Interviewer: The problem is how to grip a mostly greasy, largely helical patch with charged residues at its edge. It belongs to a plasmid stabilization protein from unclassified Planctomycetota, and our binder is a nanobody, numbered sequentially along its chain.

The target sequence is: MTFYKIVIKPGAERDLKGIDMAVLPRIAGAIDGLASNPRSTNTQKIKGSAEDYRLRVGSYRILYKIYEKEKVVDVFAIKHRREAYR

The starting binder is: QVQLVESGGGLVQPRGSLRLSCAASGFTFPIKNMSWYRQAPGKEREMVSTIFDTIKFTNYSDSVKGRFTISRDNAKNTVYLHMNSLKPEDTAVYYCNAHSGDGSPWGQGTQVTVSS

A model of the two together, with the target as the first chain:
């Protein structure tokens, strides 16, 4: 089994501080799962990008890059669905 | 199967201190994300504090901010809840949960009683 190192960018760290404490366990669990499976059935590659992926967790989206050679998952944003359309 | 064992509860006086422990077993690797919950009689279980080591995040409910501290010892695969300035309102059964996959099972918890 291949494990990826999870890296959380400062932007995603700031996004986490704004998230309801009741939702945080689900988001953190989903991010942790990316270490063993960064391309699960809940993951969607973002059109127009070679490295950008989106993982849906309820009303939130975890945005990340996969650096396959380095075995790194780089989480750069965590956004609520409504923020993407406003 | 993941097993979590809470310990360190007891009877304390107001303004006293207590350290709860949550030890994890049945894992092939250290558990990185854990939360403490509590349930007082007749109330819903509520989250008290969380540590998400994967995302370098800790947080506390408003009712315990400044009084409780969550910490982790990776070598022992154990998460602690350091409780200071305890109040009668903190009386509850305290549980930890690892947030693994399809839901972590709940343990028996550890009773904390703060005399009034």
């Amino acid at each position: 089994m291949t494990f990826y190192k999870i890296v959380i960018k400062p932007g995603a760290e700031r996004d986490l501080k704004g998230i309801d404490m009741a939702v945080l366990p689900r988001i953190a669990g989903a991010i942790d799962g990316l270490a063993s499976n960064p391309r699960s059935t809940n993951t969607q590659k973002i059109k127009g990008s070679a490295e950008d992926y989106r993982l849906r967790v309820g009303s939130y989206r975890i945005l990340y890059k996969i650096y396959e050679k380095e075995k790194v998952v780089d989480v750069f944003a965590i956004k609520h669905r409504r923020e993407a359309y406003r | 199967q993941v097993q979590l064992v809470e310990s360190g509860g007891g009877l304390v006086q107001p303004r006293g201190s207590l350290r709860l422990s949550c030890a994890a077993s049945g894992f092939t690797f250290p558990i990185k994300n854990m939360s403490w919950y509590r349930q007082a009689p007749g109330k819903e279980r509520e989250m008290v504090s969380t540590i998400f080591d994967t995302i370098k995040f800790t947080n506390y409910s408003d009712s315990v901010k400044g009084r409780f501290t969550i910490s982790r010892d990776n070598a022992k695969n154990t998460v602690y809840l350091h409780m200071n300035s305890l109040k009668p309102e903190d009386t509850a059964v305290y549980y930890c949960n690892a947030h693994s996959g399809d839901g972590s099972p709940w343990g028996q918890g550890t009773q904390v009683t703060v005399s009034s």

Where do they meet?

Designer: All the structures and binding outcomes here come from computation, not measurement. The binder's CDR2 loop makes most of the contacts, reaching target Ile8, Leu16, Lys17, Leu24, Pro25, Ala28, Ile31 and Asp32. Binder Met47, in the framework, rests on target Met21 and Pro25, and CDR3's His99 also meets Pro25.

Interviewer: Binder Ser100, in CDR3, has no steady contact with the target. Would S100D hurt binding?

Designer: No, it's predicted to help, and it becomes the current lead. Asp100 makes no steady contact either, so the interface doesn't explain the gain.

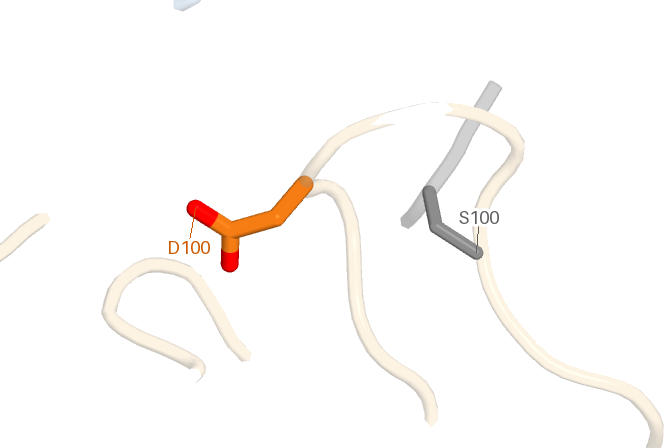
S100D with no target residue nearby; close-ups show old side chains in gray, new ones in orange and target residues in blue. Throughout, dashed lines are the polar contacts of just the one model drawn; the text goes by what most predictions agree on, which may be fewer bonds.

Interviewer: Binder Ser35, in CDR1, also lacks a stable partner. In which direction does S35M push binding?

Designer: Downward, in the prediction. Met35 reaches target Pro25, binder Lys32 gains a salt bridge to target Asp32, and binder Ile55 meets Leu16. Added contacts evidently don't guarantee a better design.

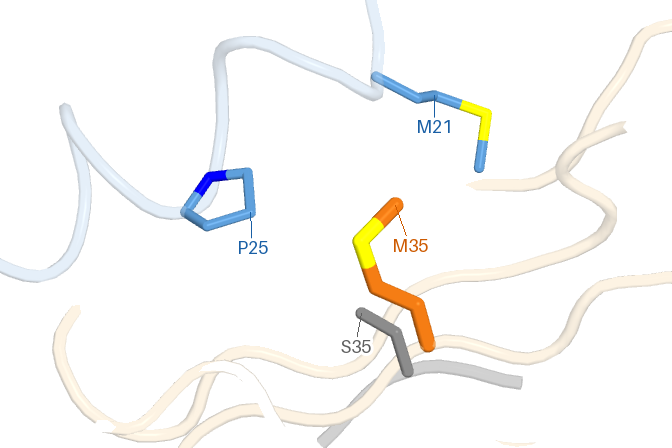
S35M with target Met21 and Pro25.

Interviewer: Binder Phe57, in CDR2, lies against target Leu16, Lys17 and Leu24. Does F57V make a weaker binder?

Designer: Yes, a much weaker one is predicted, with no reliable placement on the target. Valine is hydrophobic, but probably too short to reach across that patch.

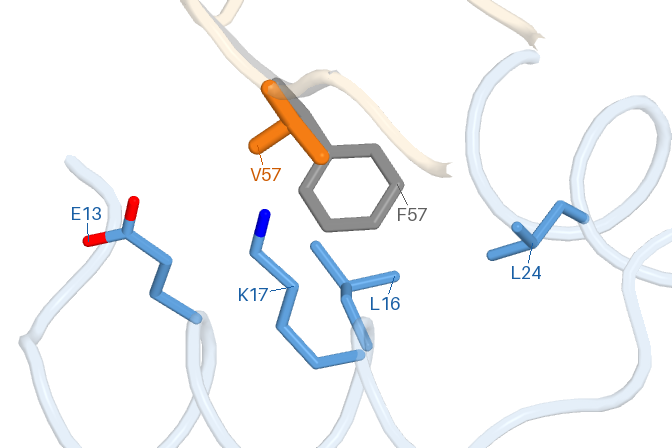
F57V laid onto the earlier pose, with target Glu13, Leu16, Lys17 and Leu24.

Interviewer: Binder Lys32, in CDR1, holds no steady contact in the current lead. True or false: K32N would outperform that lead.

Designer: False, they're predicted to tie, so lysine stays. Asn32 finds no partner either. Binder Thr50 picks up target Met21 while binder Asn59 loses Leu24, perhaps an even trade.

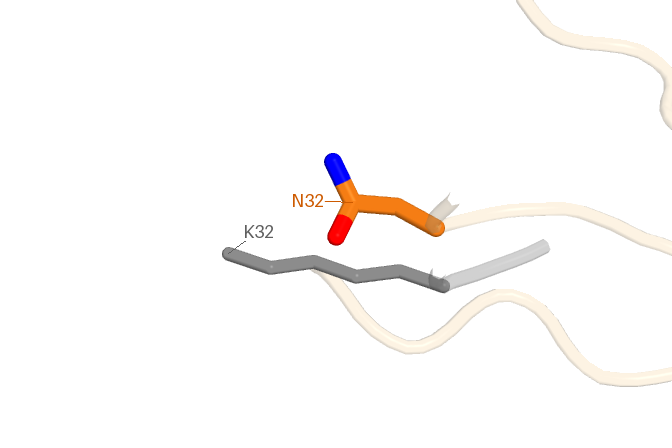
K32N, with no target residue close enough to draw.

Interviewer: Binder Phe52, in CDR2, covers target Pro25 and Ala28. Does F52T make the association less stable?

Designer: Yes, the modelled association is less stable, and its pose is uncertain. Threonine may be too small to cover that surface while offering nothing in return.

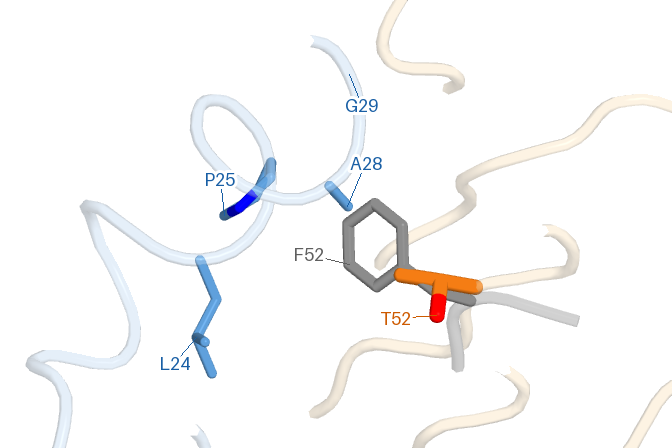
F52T with target Leu24, Pro25, Ala28 and Gly29.

Interviewer: Binder His99 leans on target Pro25. Would H99F hurt?

Designer: Yes, it's predicted to hurt. Phe99 keeps that contact, but binder Phe52 loses its own with Pro25. The larger ring may compete for the same proline.

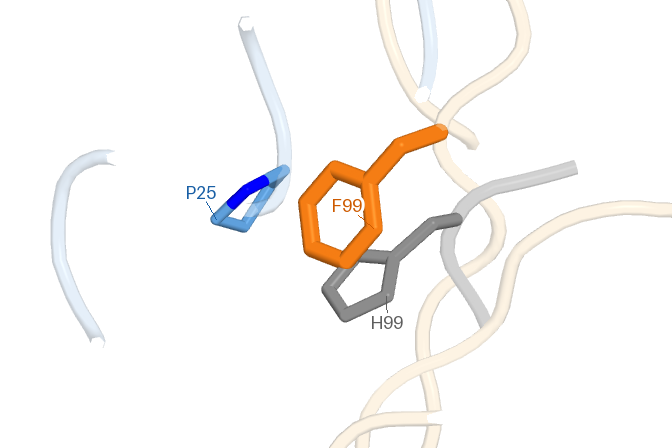
H99F with target Pro25.

Interviewer: Back to binder Phe57, on target Leu16, Lys17 and Leu24. Which way does F57R move binding?

Designer: Sharply downward, by the prediction, and no dependable pose emerges. Arginine has length, but its positive charge probably sits poorly among leucines and beside Lys17.

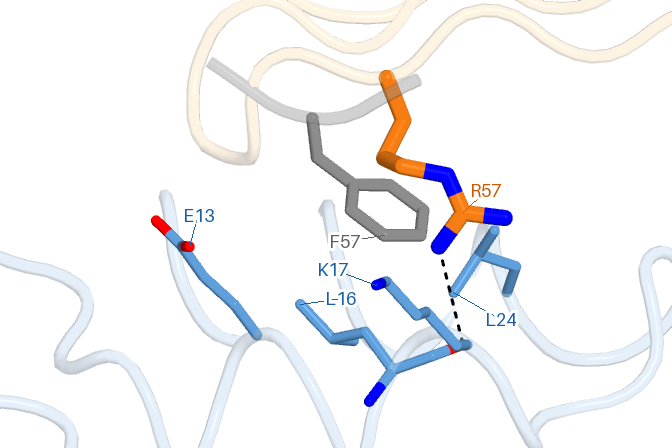
F57R with target Glu13, Leu16, Lys17 and Leu24.

Interviewer: Might F52N, replacing the binder's ring over target Pro25 and Ala28, weaken binding?

Designer: It's predicted to be just equivalent, so phenylalanine stays. Asn52 keeps Ala28 and hydrogen-bonds to target Asp32. Binder Asn33 also bonds to the Pro25 backbone, and binder Thr50 meets Leu24. These gains plausibly offset the missing ring.

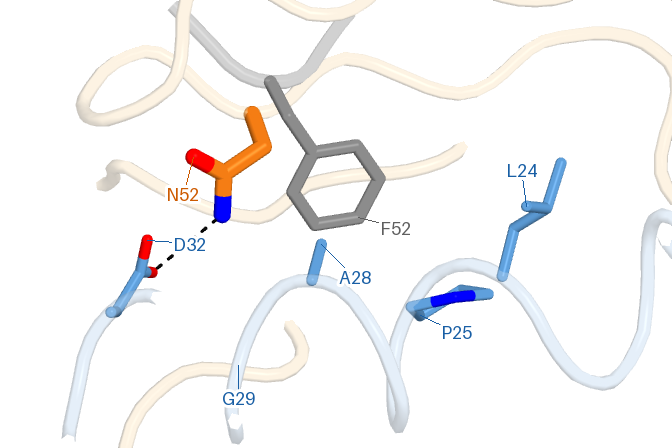
F52N with target Leu24, Pro25, Ala28, Gly29 and Asp32.

Interviewer: Binder Thr58, in CDR2, hydrogen-bonds through its backbone to target Lys17. True or false: T58S would beat the current lead.

Designer: False, it's expected to underperform. Ser58 has no lasting contact. Threonine's branched side chain may hold the backbone in position for that bond.

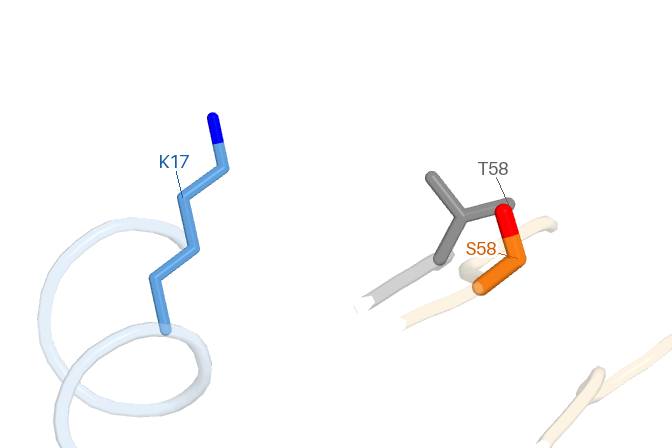
T58S with target Lys17.

Interviewer: Does T58Y, at that same backbone link to target Lys17, destabilize the association?

Designer: Yes, greatly, in the prediction, leaving no trustworthy pose. Tyrosine also lacks threonine's branching next to the backbone, and its bulk may disturb the loop further.

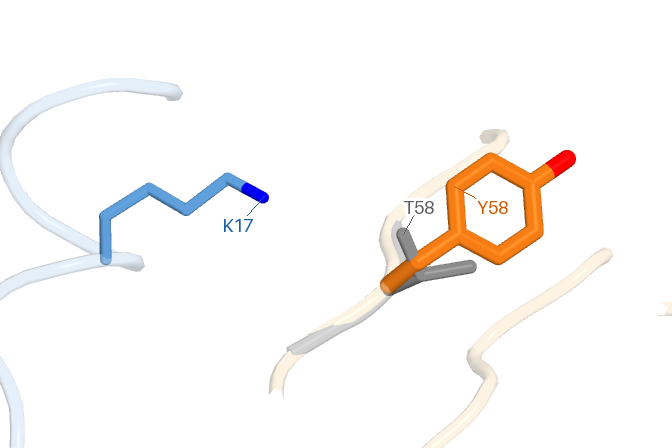
T58Y laid onto the earlier pose, with target Lys17.

Interviewer: Would F57M hurt, given binder Phe57's contacts with target Leu16, Lys17 and Leu24?

Designer: No, it should help, according to the prediction, and it joins S100D in the current lead. Met57 keeps only Leu16. Binder Thr54 gains target Ile6, Ile55 trades Ile31 for Leu16, and Asn59 loses Leu24. Methionine is longer than valine and, unlike arginine, uncharged, and its flexibility may let the loop settle better.

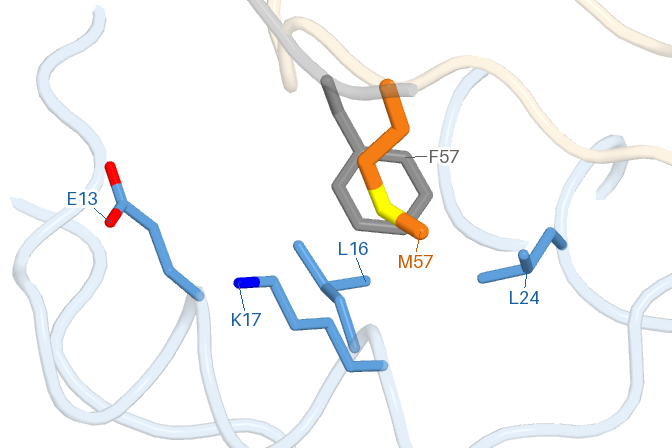
F57M with target Glu13, Leu16, Lys17 and Leu24.

Interviewer: In this lead, binder Lys32 just grazes target Asp32. Where does K32N push binding now?

Designer: Steeply downward, as modelled. Asn32 touches the aspartate but cannot complement its charge. The same mutation was neutral earlier, so lysine may matter only once the pose brings it within reach.

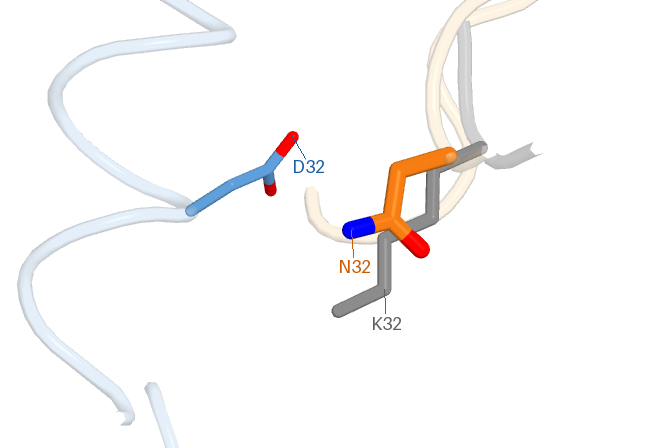
K32N with target Asp32.

Interviewer: Binder Thr50, in CDR2, only brushes target Met21. I wonder whether T50I makes a weaker binder.

Designer: Yes, far weaker, the prediction says. Ile50 contacts target Pro25, and binder Asn59 regains Leu24. Those contacts don't account for the drop, though extra bulk or the lost hydroxyl might.

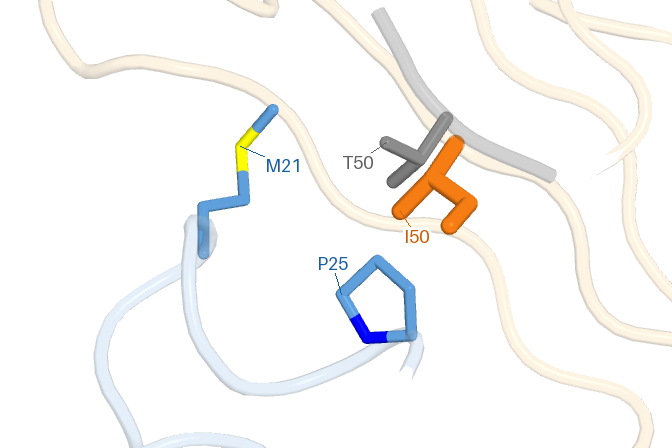
T50I with target Met21 and Pro25.

Interviewer: Binder Phe52 now spans target Leu24, Pro25 and Ala28. True or false: F52L would outperform the current lead.

Designer: True, it's predicted to, and we carry it forward. Leu52 keeps all those partners. Binder Lys32 forms a salt bridge with target Asp32, Met47 gains Pro25, and Thr54 shifts from Ile6 to Ile31. Binder Asn33 loses its hydrogen bond to Asp32, and Ile55 leaves Ile8. Leucine seems big enough to cover the helix, yet compact enough to let its neighbors approach.

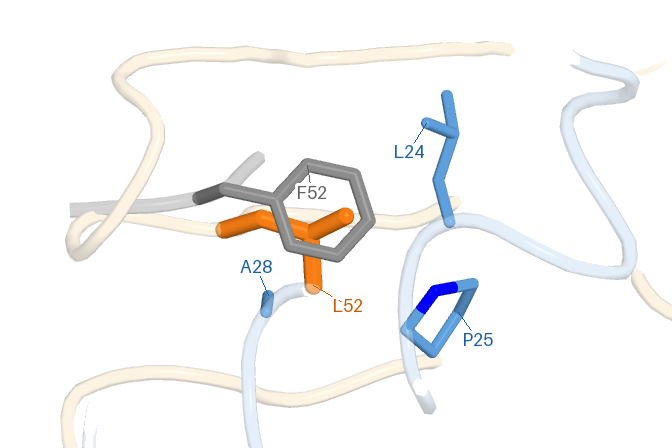
F52L with target Leu24, Pro25 and Ala28.

Interviewer: Binder Asn33, in CDR1, sits against target Ala28. Does N33L make the association less stable?

Designer: Yes, much less stable by computation, without a credible pose. Asparagine has formed hydrogen bonds here in other designs, so this spot may need a polar group.

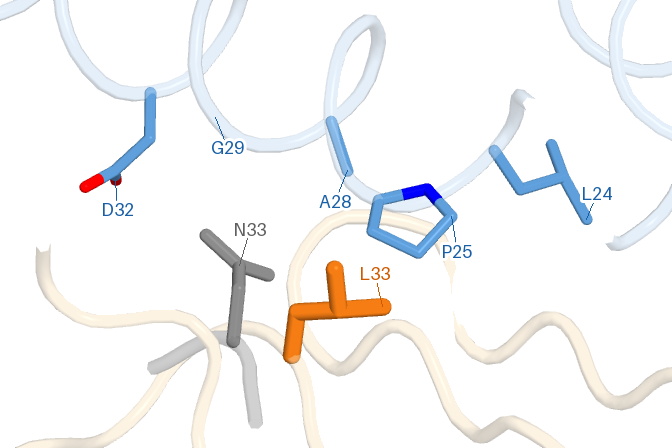
N33L with target Leu24, Pro25, Ala28, Gly29 and Asp32.

Interviewer: Binder Thr54, in CDR2, touches target Ile31 and Asp32, hydrogen-bonding to the latter. Would T54M hurt?

Designer: Yes, it's predicted to hurt badly. Met54 retains only Ile31. Binder Met57 gains target Lys17, Ile55 loses Leu24, and Asp100 no longer lies near the like-charged Asp32. Losing the hydroxyl's bond probably outweighs any benefit.

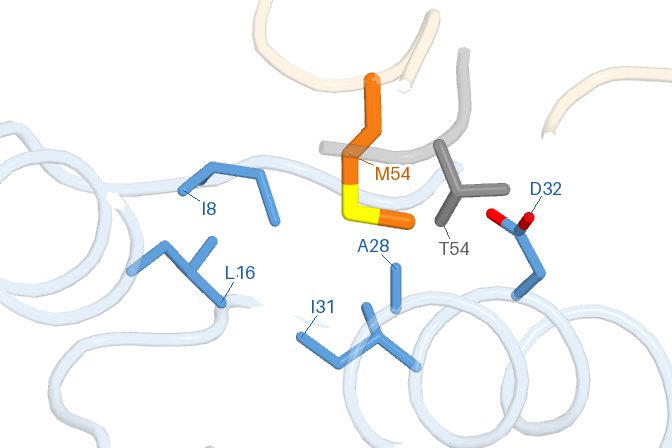
T54M with target Ile8, Leu16, Ala28, Ile31 and Asp32.

Interviewer: Binder Ser35 now makes glancing contact with target Pro25. In which direction does S35P push binding?

Designer: Downward, in the model, even though Pro35 rests on target Pro25 and binder Asp100 is no longer near Asp32. Like methionine, proline removes serine's hydroxyl and adds bulk, which may disturb the binder's own structure.

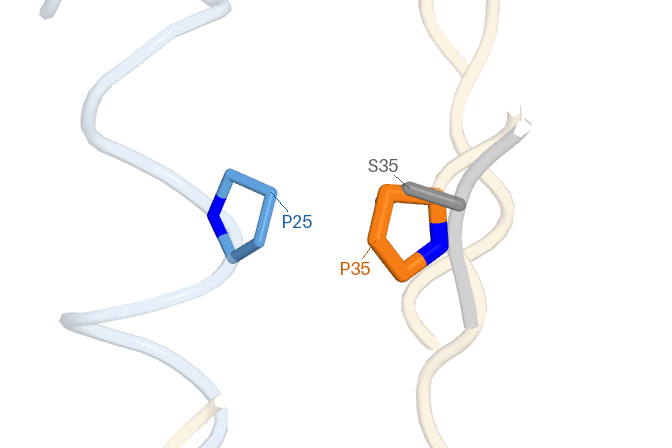
S35P with target Pro25.

Interviewer: Which design comes out best overall?

Designer: The one carrying S100D, F57M and F52L. It's predicted to bind far better than the start, with a confidently modelled interface.

Its sequence is: QVQLVESGGGLVQPRGSLRLSCAASGFTFPIKNMSWYRQAPGKEREMVSTILDTIKMTNYSDSVKGRFTISRDNAKNTVYLHMNSLKPEDTAVYYCNAHDGDGSPWGQGTQVTVSS

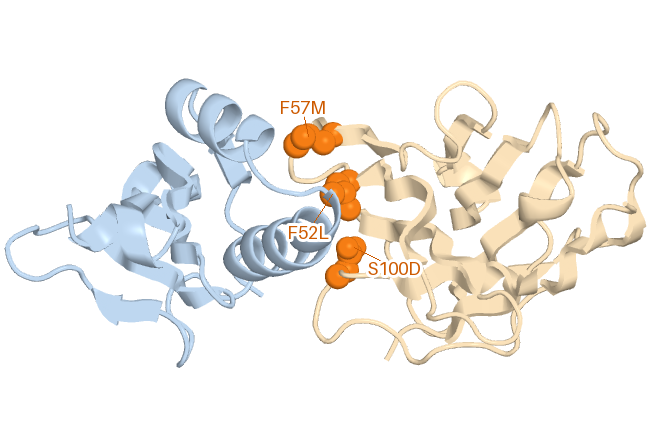
The final complex, with the target pale blue, the binder pale orange and side chains that differ from the start as orange spheres.

Interviewer: So what does this target want from a binder?

Designer: The predictions favor nonpolar side chains fitted to its helical surface. Binder Leu52 covers target Leu24, Pro25 and Ala28, while Ile55 and Met57 share Leu16 and Leu24. Leucine at 52 and methionine at 57 each do better than phenylalanine. Binder Met47 and Asn59 meet target Met21, and Met47 and His99 lie against Pro25.

Around target Asp32, they favor polar partners: binder Thr54 for a hydrogen bond and Lys32 for a salt bridge, with Asn33 nearby on Ala28. Binder Asp100 is favored too, but remains unexplained, since it ends up near that same negative charge.

They disfavor a short or positively charged side chain at binder position 57, threonine at 52, and replacing Thr58. They also disfavor swapping binder Asn33, Ser35, Thr50, Thr54 or His99 for the greasier residues tried, even when that adds a contact.